# Reading a nanobody interface, mutation by mutation

The starting design is a 115-residue nanobody (VHH) that sits against a DUF6881 domain-containing protein from Archangiaceae, touching it with its CDR loops and part of its framework. Every structure and outcome here is a prediction from a structural model, plausible but untested by experiment.

Target sequence: MRYSAVRWLHPGQDFPVLLLSEHDDAGWEQRKVDVYRDGRVGFADAQEAHETQLACVRIPGLDDVAKEMAFDPTVLTREEFEHHWARRKSGGTDYWKSVLRSHGRTPGP

Starting design: QLQLVESGGGLVQAGGSMRLSCAASRNIDDMTVGWHRQAPGKQRELVAKILGDRTSYADSVKGRFTISRDNTKNTVYLQMNSLKVEDTAVYYCAAYDPLTNQIYWGQGTQVTVSS

Modelled complex:
């Protein structure tokens, strides 16, 4: 399993700005939390989807993601991912804005 | 409008070193800046990029190339060491502005590595 946090450096409000993901060793996304600038989140796993869905294709490794100038990937520990995943429903916008700040993303109103 | 001007290219023997510079016409501190290269008959590929203090590199250049910046000069550098013939390409500077979703390109500088 690989765990990642990807900053998406676009100016808009309608797409996530921080992508938290779990992938298997073959590159299939198993769980995700998509964090928006205002602290809204989408999340998905094999059983449920809320405001997003699991990738339907294999996701390249972080070095390949980094080839896009708008993406800034970093490695996430399993422990860090599980902490955020546990809060996908209960975290609220204040929690998720604090997560954005910890990753160097300035939250919106 | 942002303008990017590359310099520092030329002919170098394999195993040698070379530094490329990319001078920007205005402040680029909040932009992603990258070096891309295109060899004859190949697709253009990202070689290295820098955003703030964070850098990333293509596998083919890791440990040999270093991207850096001097914000007081609006300039980004690519230090290339242990050069190989396969590093022969035109090298392009690019800057991505996350505020406008726009990418700017320089004109390119030729790097030729002879055996």
């Amino acid at each position: 399993m690989r765990y990642s946090a990807v900053r998406w450096l676009h100016p808009g409000q309608d797409f996530p700005v921080l992508l938290l993901s779990e992938h298997d060793d073959a590159g299939w996304e198993q769980r995700k939390v998509d964090v928006y600038r205002d602290g809204r989140v989408g999340f998905a796993d094999a059983q449920e989807a809320h405001e997003t869905q699991l990738a339907c294709v294999r996701i390249p490794g972080l070095d390949d993601v980094a080839k896009e100038m708008a993406f800034d990937p970093t490695v996430l520990t399993r422990e860090e991912f599980e902490h955020h995943w546990a809060r996908r429903k209960s975290g609220g916008t204040d929690y998720w804005k604090s997560v954005l700040r910890s990753h160097g993303r300035t939250p919106g109103p | 409008q942002l303008q990017l001007v590359e310099s520092g290219g030329g002919l170098v023997q394999a195993g040698g070193s070379m530094r490329l510079s990319c001078a920007a016409s205005r402040n680029i501190d909040d932009m992603t800046v990258g070096w891309h290269r295109q060899a004859p008959g190949k697709q253009r590929e990202l070689v290295a990029k820098i955003l703030g203090d964070r850098t990333s590199y293509a596998d083919s250049v890791k440990g040999r190339f270093t991207i850096s910046r001097d914000n007081t000069k609006n300039t980004v550098y690519l230090q290339m060491n242990s050069l190989k013939v396969e590093d022969t390409a035109v090298y392009y500077c690019a800057a991505y502005d996350p505020l406008t979703n726009q990418i700017y390109w320089g004109q390119g500088t030729q790097v030729t590595v002879s055996s």

Residues are numbered sequentially along each chain, not by an antibody scheme.

The target site runs from a helix (D63, A66, K67) through a loop (E68 to A70) into a strand (F71 to T74), with R7 and L9 alongside. In the binder's CDR1, T32 rests on target M69 and hydrogen-bonds to its backbone. In CDR2, K49 hydrogen-bonds to the backbone of target A66, E68 and F71, L51 lies against L9 and D72, and R54 forms a salt bridge with D72. In CDR3, Y96 covers target L9, M69 and A70, while P98 also touches L9. From the framework, L46 meets target K67 and K62 pairs with target D63, which also has the binder's like-charged D59 nearby.

Each round mutates the incumbent, the best binder design so far, and is judged against it.

## Round 1: T32I and R54S

With T32I in CDR1 and R54S in CDR2, the design ranks lower. Isoleucine lacks the hydroxyl that threonine can offer the backbone of target M69, and serine cannot replace arginine's salt bridge to target D72. The model finds no reliable placement for the variant, so either loss could be responsible.

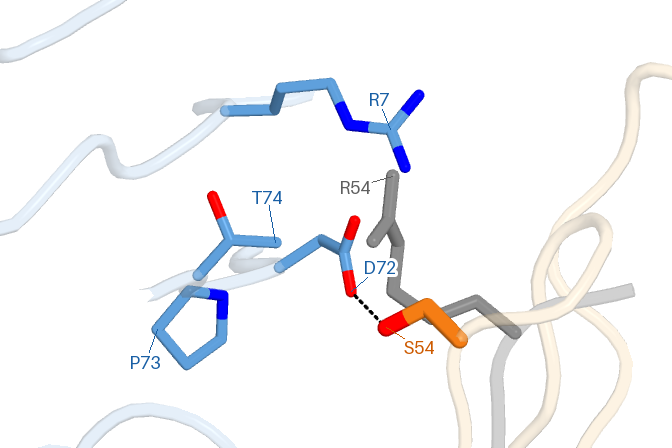
R54S near target R7, D72, P73 and T74, with the old side chain in gray, the new one in orange and the target residues in blue. The close-ups each come from a single predicted structure, whose polar contacts are dashed; the text counts only contacts that most of the models share.

## Round 2: K49R and A95W

K49R in CDR2 comes with A95W in CDR3, and predicted affinity falls. Lysine's compact ammonium group bonds to the backbone of target A66, E68 and F71, an arrangement that arginine's broad, flat tip may not fit. Tryptophan adds great bulk where alanine only grazes target M69. The new contacts are too uncertain to separate these explanations.

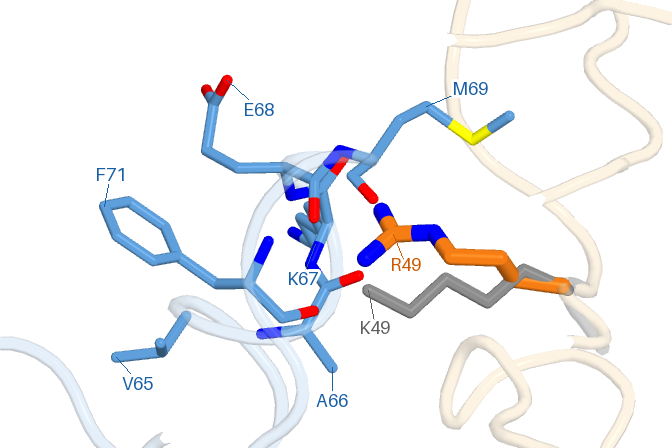
K49R, with the variant laid onto the earlier design's pose, beside target V65, A66, K67, E68, M69 and F71.

## Round 3: R54L

R54L alone makes the design less likely to bind, by the model, and leaves its position on the target uncertain. Arginine lies along target D72 and T74 and complements the aspartate's charge, whereas leucine offers only hydrocarbon. The salt bridge is probably worth more than any relief from repulsion by target R7, which also fits round 1.

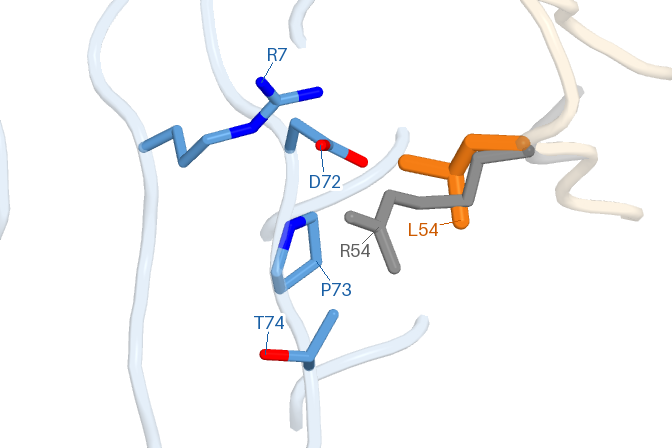
R54L, superimposed on the earlier design's pose, with target R7, D72, P73 and T74.

## Round 4: Y96V

The CDR3 mutation Y96V ranks lower. Tyrosine spans target L9, M69 and A70 and hydrogen-bonds to the L9 backbone. Valine is also hydrophobic but presumably too short to cover that patch, although the model settles on no dependable pose to confirm this.

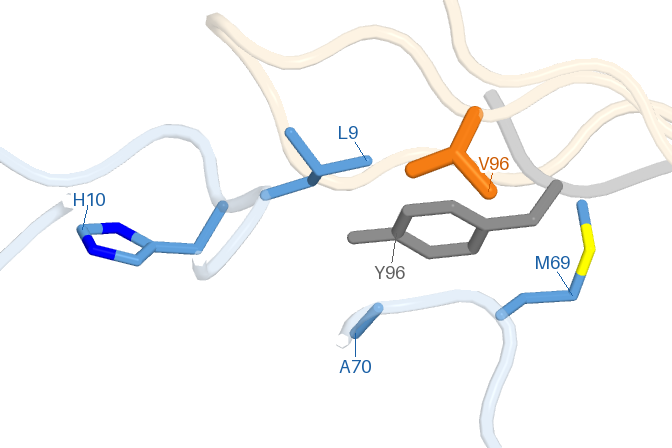
Y96V beside target L9, H10, M69 and A70.

## Round 5: L51I

With L51I in CDR2, the modelled interface improves. Both isomers touch target L9 and D72, so the local contacts do not explain the gain. Elsewhere, binder R54 acquires a hydrogen bond to the backbone of target H103, and binder P98 and L99 meet target P107. Isoleucine branches closer to the backbone, which may seat the loop differently. L51I is carried forward.

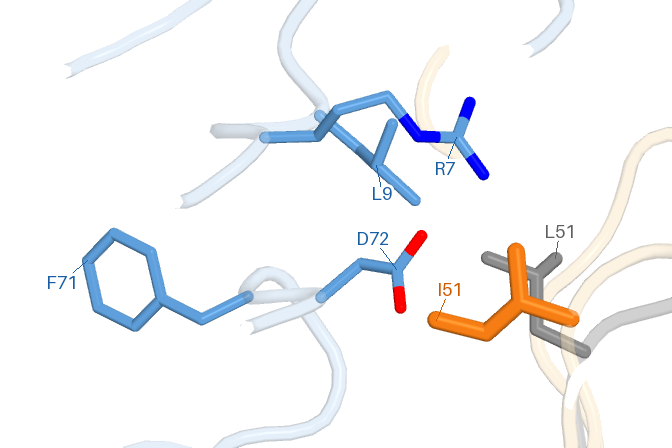
L51I among target R7, L9, F71 and D72.

## Round 6: P98A

P98A in CDR3 leaves predicted affinity about level. Alanine keeps proline's contacts with target L9 and P107, suggesting that the ring is dispensable. The bond from binder R54 to the backbone of target H103 disappears at no evident cost. A tie does not displace the incumbent, so P98 stays.

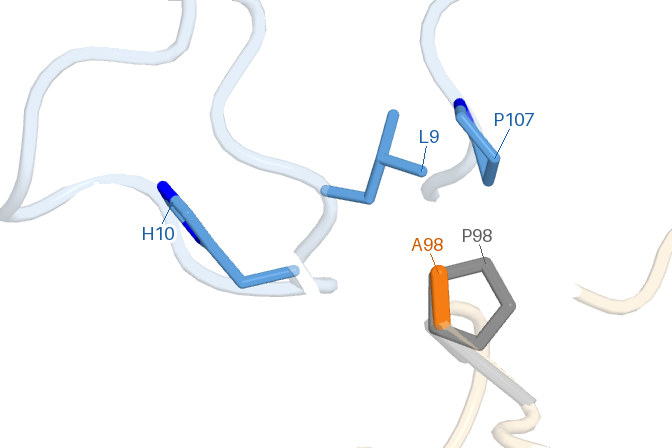
P98A with target L9, H10 and P107.

## Round 7: S56Y and L99E

S56Y in CDR2 is paired with L99E in CDR3, and predicted affinity rises. Serine hardly reaches target A66, whereas tyrosine lies against A66 and P73 and hydrogen-bonds to D72 and the P73 backbone. At binder position 99, leucine's contacts with target P107 and G108 give way to a glancing touch of glutamate on P11. Binder R54 and P98 also lose their respective contacts with target H103 and P107.

The ring's added coverage is a tempting explanation, but this round cannot divide the credit. Both mutations join the incumbent.

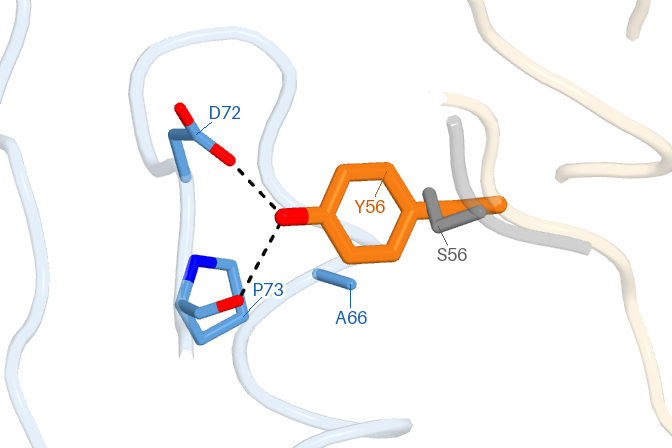
S56Y beside target A66, D72 and P73.

## Round 8: Y56F

Y56F removes the hydroxyl from that ring, and the design ranks about the same. Phenylalanine gives up the hydrogen bonds to target D72 and P73 and rests on D63 and A66. Those bonds appear to add little, perhaps because water satisfies the same groups when the proteins are apart. The incumbent keeps Y56.

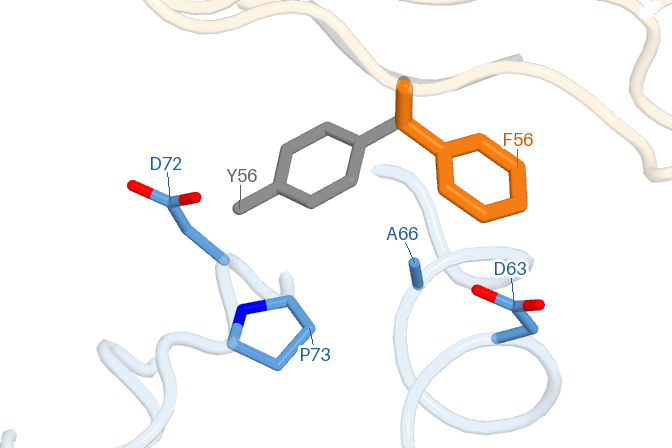
Y56F with target D63, A66, D72 and P73.

## Round 9: Y96W

Under Y96W in CDR3, the modelled interface deteriorates. Tryptophan retains a hydrogen bond to the backbone of target L9 and still covers M69 and A70, but neither it nor binder I51 now packs against L9. The larger ring may disturb the fit around that leucine. Taken with valine in round 4, this suggests a preferred size at position 96.

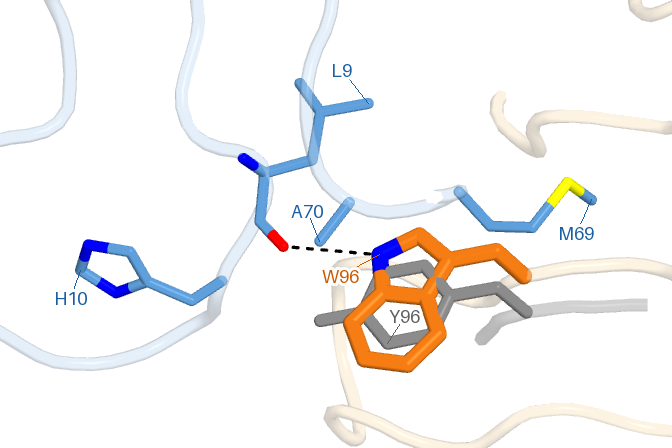
Y96W beside target L9, H10, M69 and A70.

## Round 10: D30Y and Y56S

Combining D30Y in CDR1 with the reversion Y56S leaves the design about as likely to bind, by the model. Binder position 30 makes no lasting target contact with either side chain. Serine at 56 again only brushes target A66, and binder K49 loses its packing against that alanine.

This tempers the reading of round 7: the ring may matter less than its contacts suggest, L99E may contribute, or D30Y may compensate indirectly. Neither mutation is kept.

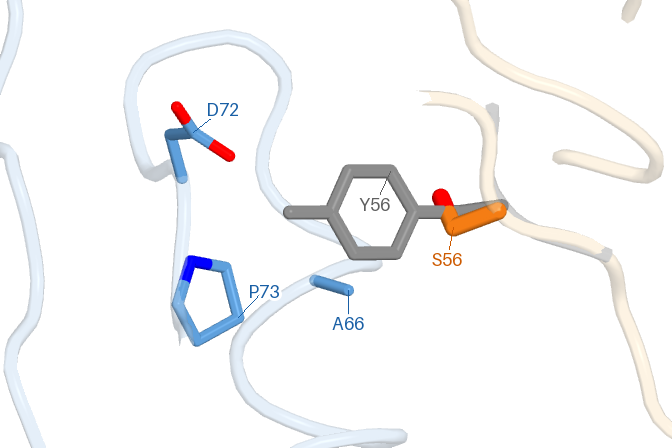
Y56S near target A66, D72 and P73.

## Round 11: K49M and I51N

K49M and I51N, both in CDR2, send predicted affinity sharply down. Methionine resembles lysine's hydrocarbon stem but cannot donate hydrogen bonds to the target backbone. Asparagine puts a polar amide where isoleucine meets target L9. Either could be costly, and the model cannot place this variant with confidence.

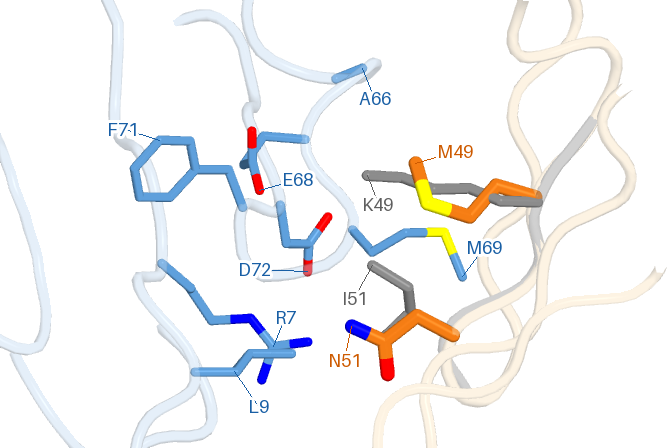
K49M and I51N, overlaid on the earlier design's pose, with target R7, L9, A66, E68, M69, F71 and D72.

## Round 12: Y56D

The Y56D variant ranks lower. Aspartate still touches target A66, but it loses tyrosine's hydrogen bonds and brings a negative charge close to target D72. Since variants with phenylalanine or serine here hold level without those bonds, repulsion is the likelier cause.

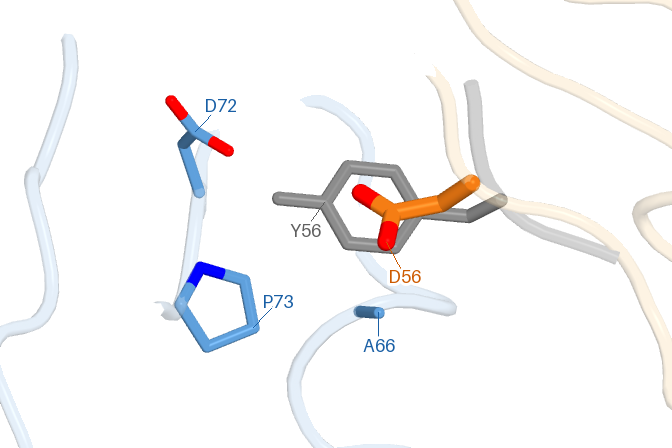
Y56D beside target A66, D72 and P73.

## Round 13: V33A and I51V

V33A in CDR1 and I51V in CDR2 leave the modelled interface about as good as before. Binder position 33 only skims target M69 either way. Valine at 51 keeps contact with target D72 but no longer reaches L9, so modest trimming seems tolerable. The incumbent stands.

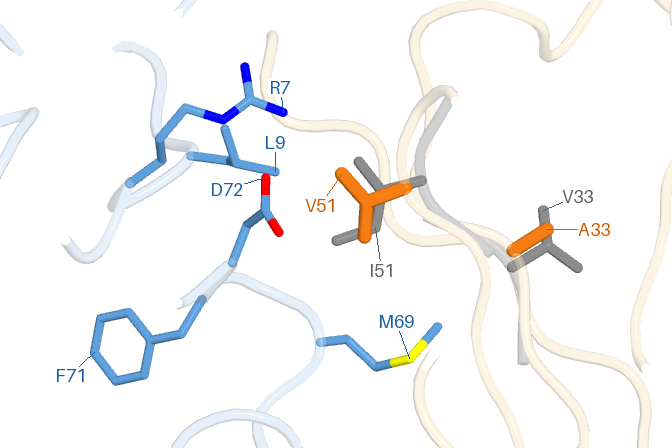
I51V and V33A with target R7, L9, M69, F71 and D72.

## Round 14: T32M and Y96F

Together, T32M in CDR1 and Y96F in CDR3 make the design more likely to bind, by the model. Methionine gives up threonine's hydrogen bond to the backbone of target M69 but extends across L9, M69 and D72. Phenylalanine loses the bond to the L9 backbone while still covering L9, M69 and A70.

Neighbouring binder residues adjust. R54 gains a hydrogen bond to the backbone of target D72, I51 leaves D72, and Y56 meets target D63 while losing its bonds to D72 and P73. Better nonpolar packing plausibly outweighs the lost hydrogen bonds, though neither mutation is tested alone. Both are carried forward.

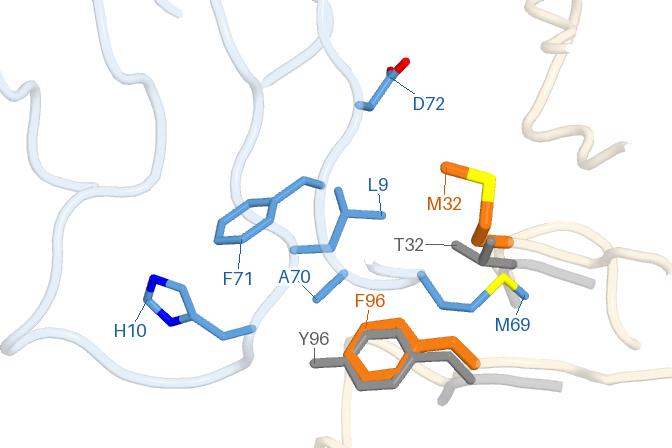
Y96F and T32M among target L9, H10, M69, A70, F71 and D72.

## Round 15: K49R and T100V

When K49R is combined with T100V in CDR3, the modelled interface deteriorates severely. Arginine keeps the backbone bond to target A66 and gains a salt bridge with D72, but loses the bonds to E68 and F71. Both it and binder I103 lose contact with target M69.

Position 100 has no stable target contact before or after, making K49R the likelier culprit. A positive charge apparently cannot stand in for lysine's geometry.

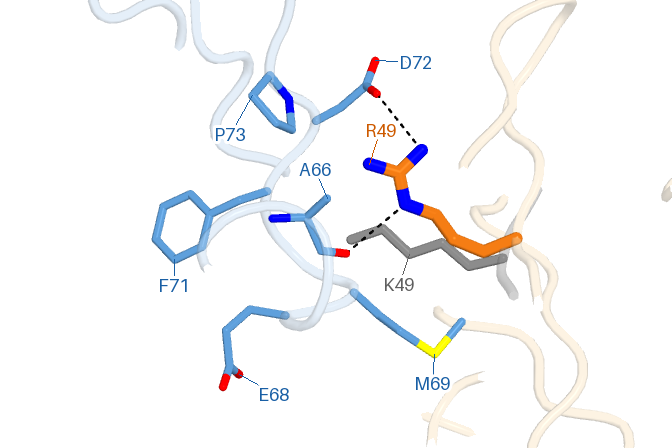
K49R with target A66, E68, M69, F71, D72 and P73.

## Round 16: I51Y and P98I

The variant carrying I51Y in CDR2 and P98I in CDR3 ranks far lower. Both new side chains still touch target L9, with tyrosine also reaching R7 and isoleucine H10. However, binder R54 loses its bond to the backbone of target D72, and binder Y56 parts from target D63. Extra bulk at either position may push the surfaces out of register despite the added contacts.

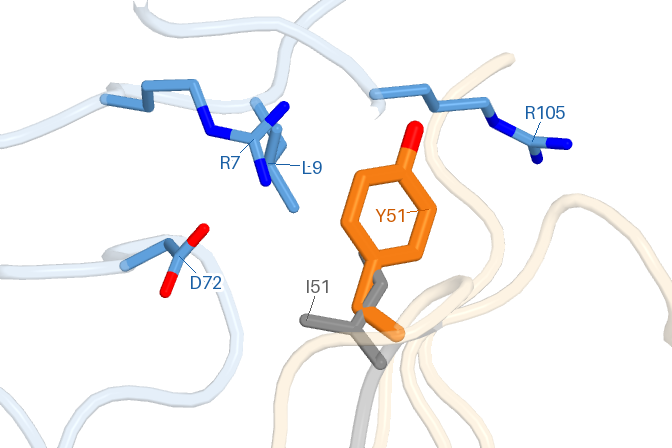
I51Y beside target R7, L9, D72 and R105.

## Round 17: K49T

With K49T alone, predicted affinity falls steeply, and no trustworthy pose emerges. Threonine is uncharged and probably too short to reach the backbone of target A66, E68 and F71. This round isolates binder position 49 and supports the inference that losing lysine also hurts in rounds 2, 11 and 15.

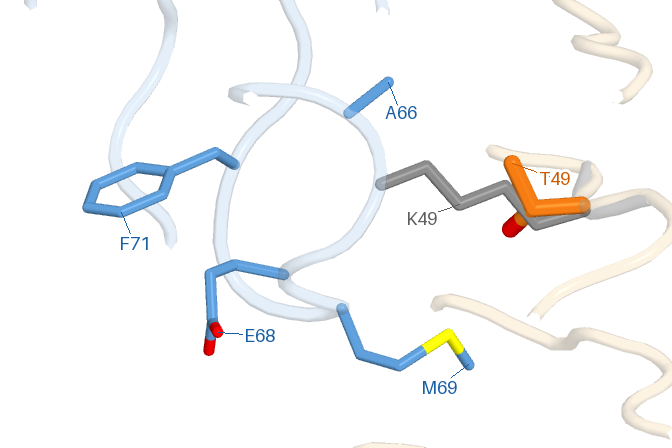
K49T, laid onto the earlier design's pose, with target A66, E68, M69 and F71.

## The resulting design

The best design is the incumbent from round 14, carrying T32M, L51I, S56Y, Y96F and L99E. It ranks far higher than the start, and the model is moderately confident in its interface. Around the central contacts, binder H36 and I103 rest on target M69, N101 on P11, and L46 on K67.

Final sequence: QLQLVESGGGLVQAGGSMRLSCAASRNIDDMMVGWHRQAPGKQRELVAKIIGDRTYYADSVKGRFTISRDNTKNTVYLQMNSLKVEDTAVYYCAAFDPETNQIYWGQGTQVTVSS

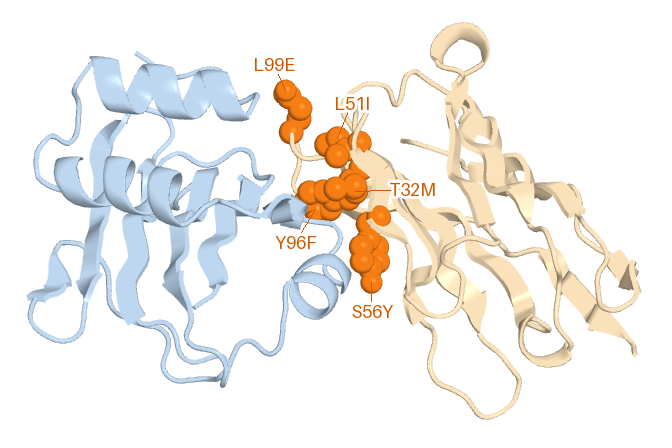
The whole final complex, with the target in pale blue, the binder in pale orange and the side chains that differ from the start as orange spheres.

## What this target wants from a binder

Above all, the predictions favor lysine at binder position 49, bonding to the target backbone where the helix turns toward the strand. Every variant that replaces it ranks lower, even with arginine. They also favor arginine at 54, paired with target D72.

Over target L9, M69 and A70, the model prefers nonpolar side chains of fitting size: methionine at 32 together with phenylalanine at 96, and a compact, branched residue such as isoleucine at 51. Position 98 accepts proline or alanine. Position 56 accepts tyrosine or phenylalanine, though the need for a ring there is unproven.

The predictions argue against an acidic residue at 56 next to target D72, a much smaller or larger side chain at 96, and added bulk at 51 and 98 together. Hydrogen bonds from positions 32, 56 and 96 appear expendable, while those from K49 are the ones to preserve.